# Mutating an antibody Fv against a CopC domain-containing protein

A lone arginine, set in a strand between nearby histidines, marks the site on this target, a CopC domain-containing protein from Paludibacterium. All structures and mutation effects described here came from computer prediction rather than measurement.

Target: MPRVPLRQLFGAILLLIAHQTVWAHAHPATMVPAANAAVAAPHEVQMRFTEQLEPALSSIEVSDAQGKKVAGSPSAVDSAAPDTMRRPLPTLATGRYTVKWVAVAKDGHRTHGSYTFNVQ

Starting Fv: VH: EVQLLQSGAELVRPGALVKLSCKASGFTDDNYEIHWVKQRPEQGLEWFGWILRRTLKTIYDPKFQGKASITADTSSNTAYLQLSSLTSEDTAVYYCAGLNVYDDSTFYWGQGTSVTVSS VL: DVLMTQTPLSLPVSLGDQASISCRSSQSLLDINGINGLEWYLQKPGQSPKLLIYKASNRASGVPDRFSGSGSGTDFTLKISRVEAEDLGVYYCFQTITIFATFGGGTKLEIK

Computed backbone of the complex, before any changes:
Amino acid sequence: MPRVPLRQLFGAILLLIAHQTVWAHAHPATMVPAANAAVAAPHEVQMRFTEQLEPALSSIEVSDAQGKKVAGSPSAVDSAAPDTMRRPLPTLATGRYTVKWVAVAKDGHRTHGSYTFNVQ
Amino acid sequence: EVQLLQSGAELVRPGALVKLSCKASGFTDDNYEIHWVKQRPEQGLEWFGWILRRTLKTIYDPKFQGKASITADTSSNTAYLQLSSLTSEDTAVYYCAGLNVYDDSTFYWGQGTSVTVSS
Amino acid sequence: DVLMTQTPLSLPVSLGDQASISCRSSQSLLDINGINGLEWYLQKPGQSPKLLIYKASNRASGVPDRFSGSGSGTDFTLKISRVEAEDLGVYYCFQTITIFATFGGGTKLEIK
Repeated sequence: MPRVPLRQLFGAILLLIAHQTVWAHAHPATMVPAANAAVAAPHEVQMRFTEQLEPALSSIEVSDAQGKKVAGSPSAVDSAAPDTMRRPLPTLATGRYTVKWVAVAKDGHRTHGSYTFNVQ
Repeated sequence: EVQLLQSGAELVRPGALVKLSCKASGFTDDNYEIHWVKQRPEQGLEWFGWILRRTLKTIYDPKFQGKASITADTSSNTAYLQLSSLTSEDTAVYYCAGLNVYDDSTFYWGQGTSVTVSS
Repeated sequence: DVLMTQTPLSLPVSLGDQASISCRSSQSLLDINGINGLEWYLQKPGQSPKLLIYKASNRASGVPDRFSGSGSGTDFTLKISRVEAEDLGVYYCFQTITIFATFGGGTKLEIK
């Protein structure tokens, strides 16, 4: 009885290996201030993600407890550490703040989310 | 409520240029995208590009580069689609669709603009 | 590119029949939170597409409960329990997991 040729089996293994694509989704690894933290007024929100980000498509927005956007310079991806975004902040009053974020990984996957922190 | 109002139908000759508009209202800020979708007669929906209103960054399907140019006027909340070197293949309905970037809400659709390219 | 394959391309029905439409994606549509970036639209003749289902299984506001979405990852189904005349048109699945969104080829629901 003929056996399956080793080349056919070897070719099938190579095809499986070649088609193993890891889709990278950027998600928060660290947040400063941390989610739900109570902190002295920070000068920025910093977020480090699990993947490198597309700078033009990734951003951070901060709002106060009334939903009003906090003024200041827009967020930017750190060119020296492209997994990290920073959003400069003005002097914040005491209260609860909501951080909204959008992260686009280099492969085009988009993720977004939100969290809060409190200024004492 | 978000509404997208598109410009009226166009009847144009081959080789001409046309510029379509999509006026957005009801977005609470400039963190929204305007996407453009083509539908040829009796055919499916074909997504081909978009613009982020806040930064004016554009993304195109490569097969539409050189054919389509997407712009926006921030003062009027209007996005534009310019189609150049028109041929019969460009005869279609063109939709704009808007999306807020910070939530996973659904697209808001314009009513569509019919473009007819005839000799 | 995320390829979206719909079957069937045409679905003739009698009013009151159950209808079932399949959508398969070339890659998983699950995000990091386990939520599927898959939507279903209905387009009636001469109209803009109208959202029916988002996140694979959630009905949009005002959509009758005879519409239901199911599936996860790469295989998704839209069901209509009792087809009415207002349900006729072309159905599209649509992925939102990447910045370059893609539609399925469409399924035309029409009267026998």

Binder residues are labelled HC (heavy chain) or LC (light chain), and unlabelled residues belong to the target. Numbering is sequential along each chain.

In the starting model, HC Glu33 formed a salt bridge with that arginine, Arg110, and HC Asp29 paired with Lys69. HC Tyr102 lay across the target's strands, CDR-H2 covered Ala56 and Leu57, and CDR-L3 made backbone hydrogen bonds with Gly108 and Arg110.

## Round 1: HC K57L and Y102V, LC T98S and I99H

This combination was predicted to be a strongly affinity-reducing change. No reliable pose emerged, so the new contacts were unknown. All the replaced side chains had rested on the target, including HC Tyr102 against Glu61, Lys100, Trp101 and Val102, a surface valine would struggle to span.

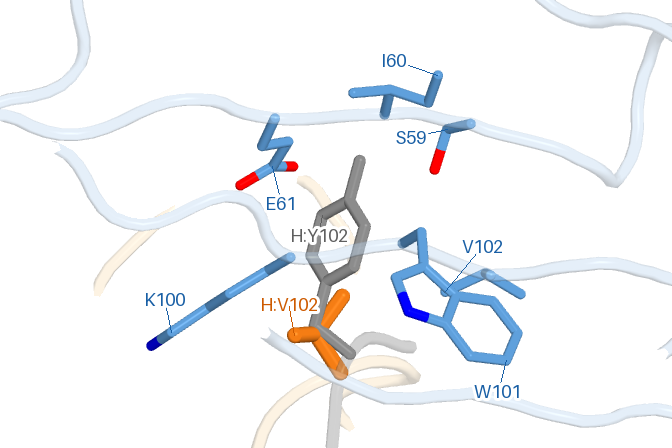
HC Y102V near Glu61, Lys100, Trp101 and Val102, with the old side chain gray, the new one orange and target residues blue. Throughout, dashed lines are the polar contacts of just the one model drawn; the text goes by what most predictions agree on, which may be fewer bonds.

## Round 2: HC Y102F, LC L30V

Binding-wise, this variant was predicted to be essentially unchanged, and it was set aside. HC Phe102 lost the hydrogen bond to Ser59 but kept the ring's packing, suggesting that the hydroxyl was dispensable. LC position 30 only grazed His25 with either side chain.

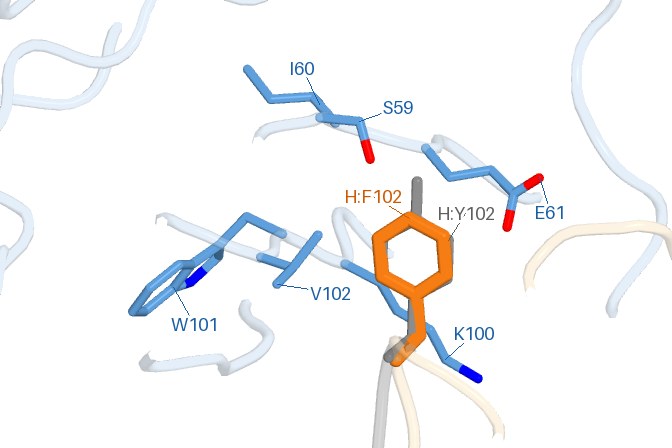
HC Y102F beside Ser59, Glu61, Trp101 and Val102.

## Round 3: LC N58S

With LC N58S, the target was expected to be held about equally tightly. Neither side chain at this CDR-L2 position made lasting contact with the target, and the starting design stayed.

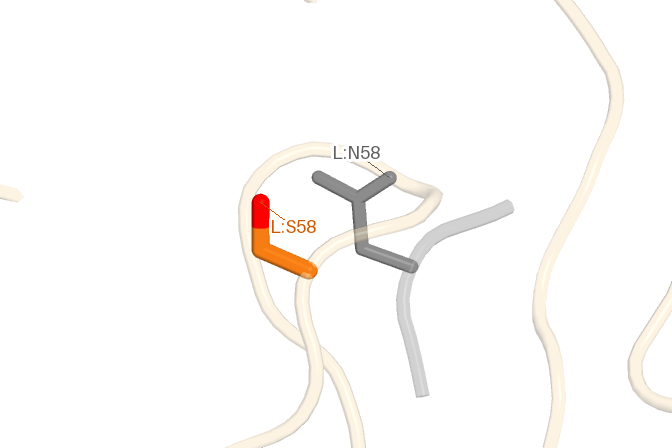
LC N58S, with no target residue close enough to draw.

## Round 4: HC N31R

For the binder carrying HC N31R, predicted association was disfavored relative to the best design so far. In CDR-H1, asparagine had brushed Glu61 and Lys69. Arginine formed a salt bridge with Glu61 but also brought positive charge near Lys69, which may have outweighed the gain.

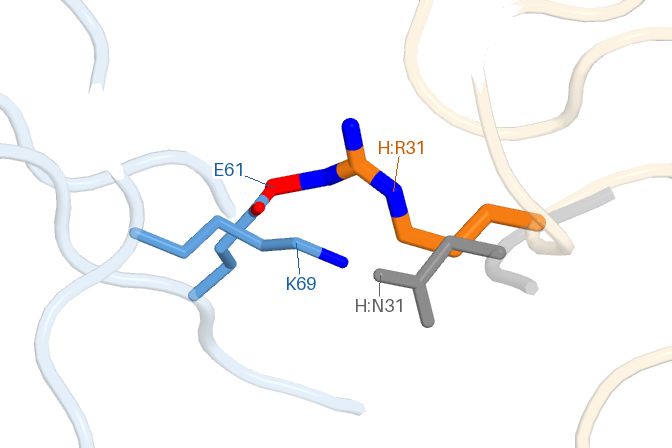
HC N31R near Glu61 and Lys69.

## Round 5: HC Y102F and F107V

As a result of these mutations, predicted affinity increased, and both were carried forward. HC Phe102 again packed without the Ser59 hydrogen bond, while HC position 107 stayed clear of the target. Elsewhere, HC Leu52 gained packing on Leu57, and HC Thr55 hydrogen-bonded to the Ala56 backbone. Since round 2 had been neutral, the smaller HC Val107 may have helped the loops settle, though it was never tested alone.

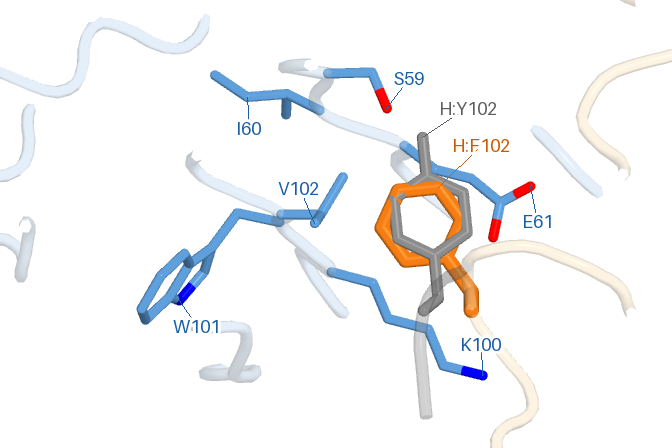
HC Y102F against Ser59, Glu61, Lys100, Trp101 and Val102.

## Round 6: HC R54N

The HC R54N mutation severely compromised predicted affinity. This CDR-H2 arginine had only skimmed Ala56, Ser58 and Ser59, and the shorter asparagine made no lasting contact. Its reach or charge may have mattered, but such light contacts did not explain so large a loss.

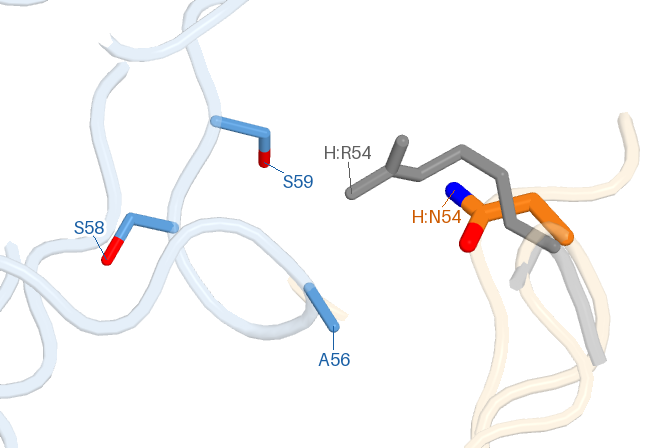
HC R54N near Ala56, Ser58 and Ser59.

## Round 7: HC N31Q, LC T98S

In the modelled complex, this pair sharply reduced affinity. HC Gln31 grazed Ser59 just as asparagine had. LC Thr98 had packed on His109, whereas serine met Trp23 instead. Threonine's methyl group may have helped seat CDR-L3, but either mutation could have been responsible.

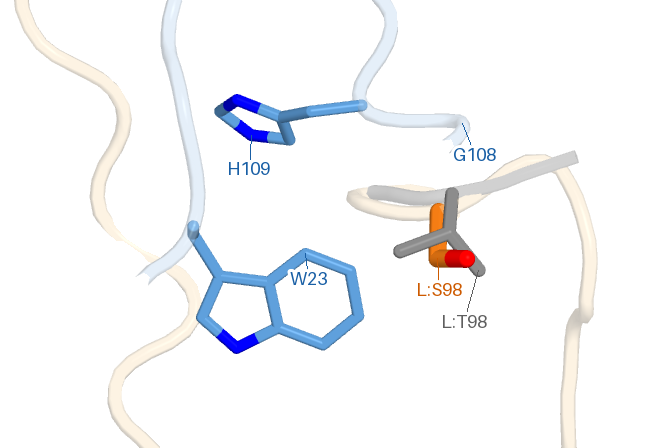
LC T98S with Trp23, Gly108 and His109.

## Round 8: HC D104E, LC I97T

Predicted binding was about the same with this pair, which was not kept. HC Glu104 preserved the hydrogen bond to His112 and added packing there. LC Thr97 retained the bond to Arg110, as suits an interaction between backbones.

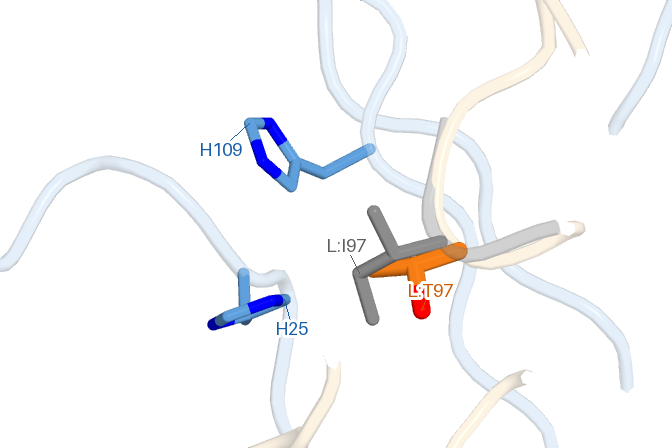
LC I97T near His25 and His109.

## Round 9: HC T106E

With HC T106E, the target was expected to be held more tightly, and this became the best design so far. Neither side chain at this CDR-H3 position touched the target steadily, so the effect was presumably indirect. HC Asn31 gained a hydrogen bond to Glu61, although LC Ile32 lost packing on His25, and LC Ile99 on Leu57 and Val104.

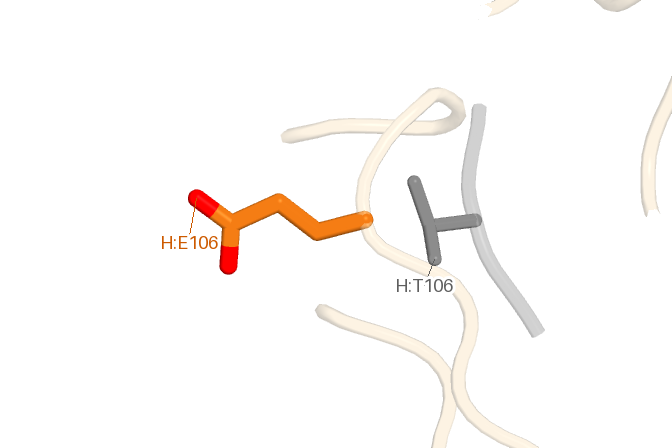
HC T106E, with no target residue within drawing range.

## Round 10: HC N31R, L52F, T55I and D104N

Association of this variant was predicted to be heavily disfavored, and no dependable pose was found. HC N31R had already fared poorly alone. Isoleucine also lacked the hydroxyl with which HC Thr55 could bond to Ala56, while the other mutations altered partners of Leu57 and His112.

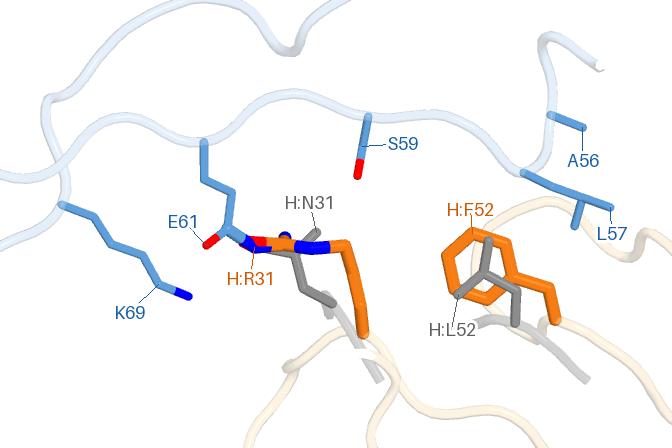
HC N31R and L52F near Ala56, Leu57, Glu61 and Lys69.

## Round 11: HC N31G and I59P, LC S28R and I32R

Computed affinity fell steeply after these mutations. HC Gly31 gave up the Glu61 hydrogen bond, and HC Pro59 and LC Arg28 lost faint contacts with Leu57 and Trp23, respectively. LC Arg32 packed on His25 as well as His27. However, HC Leu52 left Leu57 and HC Arg54 lost a hydrogen bond to the Ser58 backbone, perhaps because proline distorted CDR-H2.

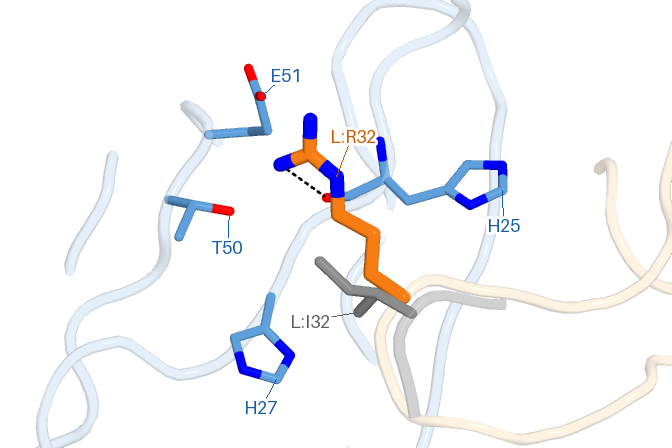
LC I32R near His25, His27, Thr50 and Glu51.

## Round 12: HC D104Y, LC K55S, T96E and I99H

These mutations greatly weakened predicted affinity. HC Tyr104 packed on His112 without aspartate's hydrogen bond, and LC Ser55 lost a slight contact with that histidine. LC Glu96 still only grazed Arg110, forming no salt bridge. LC His99 added packing on Leu57 and Arg110, which apparently could not offset the other changes.

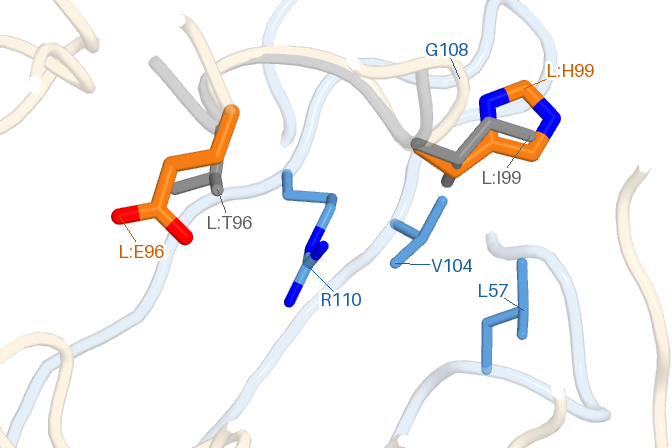
LC I99H and T96E with Leu57, Val104, Gly108 and Arg110.

## Round 13: LC I99V

LC I99V was modelled as an affinity-neutral change and was not retained. Valine, branched and hydrophobic like isoleucine, kept the backbone bond and packing with Gly108, and also touched Arg110.

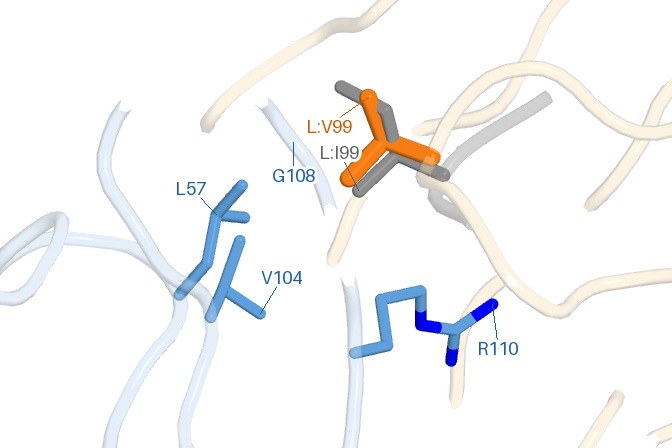
LC I99V among Leu57, Val104, Gly108 and Arg110.

## Round 14: HC D29E, N31S and R54D, LC I99L

Predicted binding was badly impaired in this variant, which yielded no trustworthy pose. The original residues had engaged Lys69, Glu61, Ser58 and Gly108, respectively. Replacing HC Arg54 with a short, oppositely charged side chain was a plausible cause given round 6, though it was not isolated.

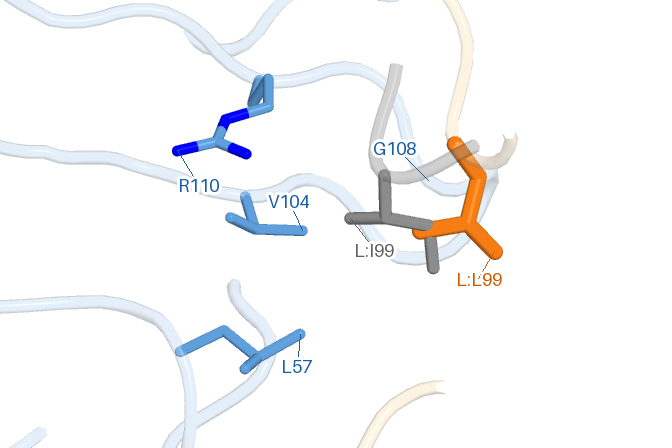
LC I99L laid onto the earlier design's pose, near Leu57, Val104, Gly108 and Arg110.

## Round 15: HC T58V, LC D31N, I32T and G37A

With this set, the target was predicted to be held more tightly, and all four mutations were adopted. LC Asn31 kept aspartate's packing on Thr111, while LC Thr32 traded His27 for Trp23 and His25. LC Asn33 gained a hydrogen bond to the His112 backbone, and HC Asp29 added packing on Lys69. HC Val58 and LC Ala37 made no lasting target contact. CDR-L1 may have fitted better, but no single mutation could be credited.

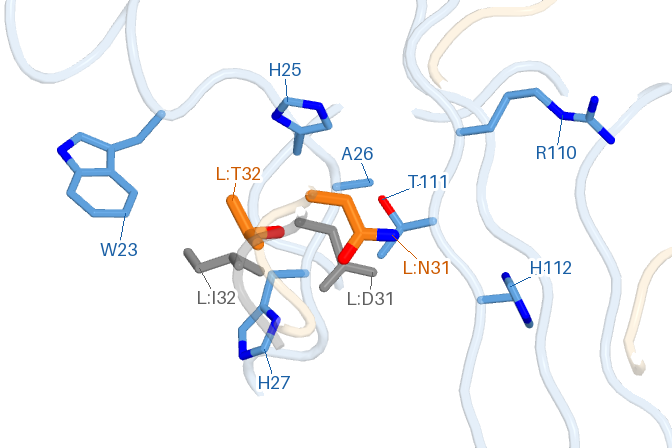
LC I32T and D31N near Trp23, His25, His27, Thr111 and His112.

## Round 16: HC L52Y and F102I, LC L30F and I97Y

For this binder, modelled association was strongly disfavored relative to the best design so far. HC Ile102 still met Glu61 and Lys100 but lost Trp101 and Val102, suggesting that the flat ring mattered. LC Phe30 lost a faint His25 contact, and the bonds from HC Arg54 to Ser58 and LC Asn33 to His112 disappeared. The gains, including HC Tyr52 on Ala56 and LC Tyr97 on His25 and His109, did not compensate.

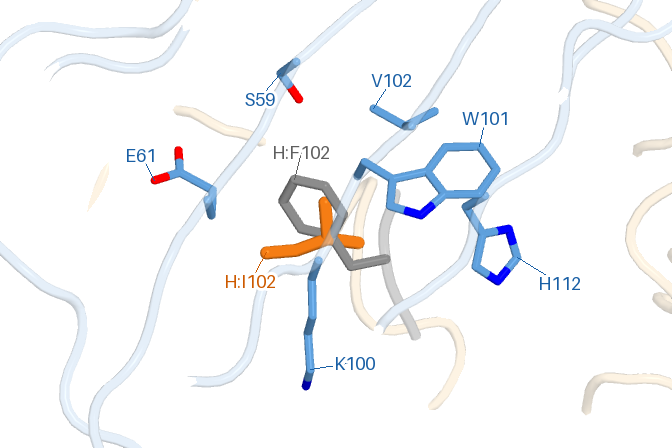
HC F102I with Glu61, Lys100, Trp101 and Val102.

## Round 17: HC D29L, LC N31F

As a result of this pair, expected affinity dropped sharply. HC Leu29, being uncharged, could not keep the Lys69 salt bridge and lost contact. LC Phe31 spread from Thr111 onto His25 and Arg110, but the same bonds to the Ser58 and His112 backbones vanished. Broader hydrophobic packing seemed a poor exchange for these polar links.

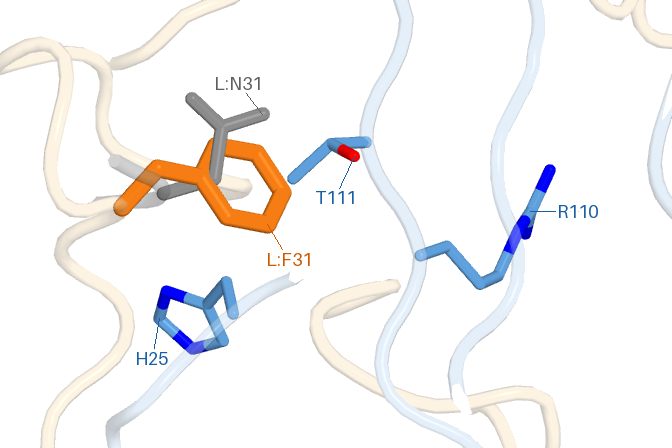
LC N31F against His25, Arg110 and Thr111.

## The resulting design

The best design overall came from round 15 and carried HC T58V, Y102F, T106E and F107V with LC D31N, I32T and G37A. Its predicted binding was far better than the start's, and its interface was modelled with confidence.

Final Fv: VH: EVQLLQSGAELVRPGALVKLSCKASGFTDDNYEIHWVKQRPEQGLEWFGWILRRTLKVIYDPKFQGKASITADTSSNTAYLQLSSLTSEDTAVYYCAGLNVFDDSEVYWGQGTSVTVSS VL: DVLMTQTPLSLPVSLGDQASISCRSSQSLLNTNGINALEWYLQKPGQSPKLLIYKASNRASGVPDRFSGSGSGTDFTLKISRVEAEDLGVYYCFQTITIFATFGGGTKLEIK

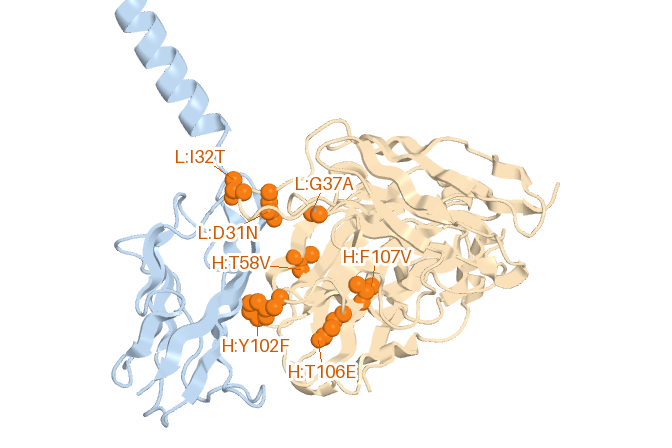
The final complex, with the target pale blue, the binder pale orange and side chains that differ from the start as orange spheres.

## What this target wants from a binder

The predictions favored an aromatic ring at HC position 102 to cover Trp101 and Val102, with acidic side chains at HC positions 29 and 33 facing Lys69 and Arg110. They also favored HC Asn31 beside Glu61, a long HC Arg54 reaching Ser58, and a carboxylate at HC position 104 for His112. HC Trp50, Leu52, Thr55 and Lys57 covered the Ala56–Leu57 loop.

On the light chain, the models favored compact polar residues at LC positions 31 to 33 and LC Thr98 against His109. LC positions 97 and 99 bonded through their backbones and tolerated threonine and valine, respectively.

The clearest changes to avoid were arginine at HC position 31 and asparagine at HC position 54, each predicted to weaken binding on its own. Combinations that added bulk while losing polar bonds also fared poorly. Every predicted gain included a mutation with no lasting target contact, so the residues supporting the loops deserved attention too.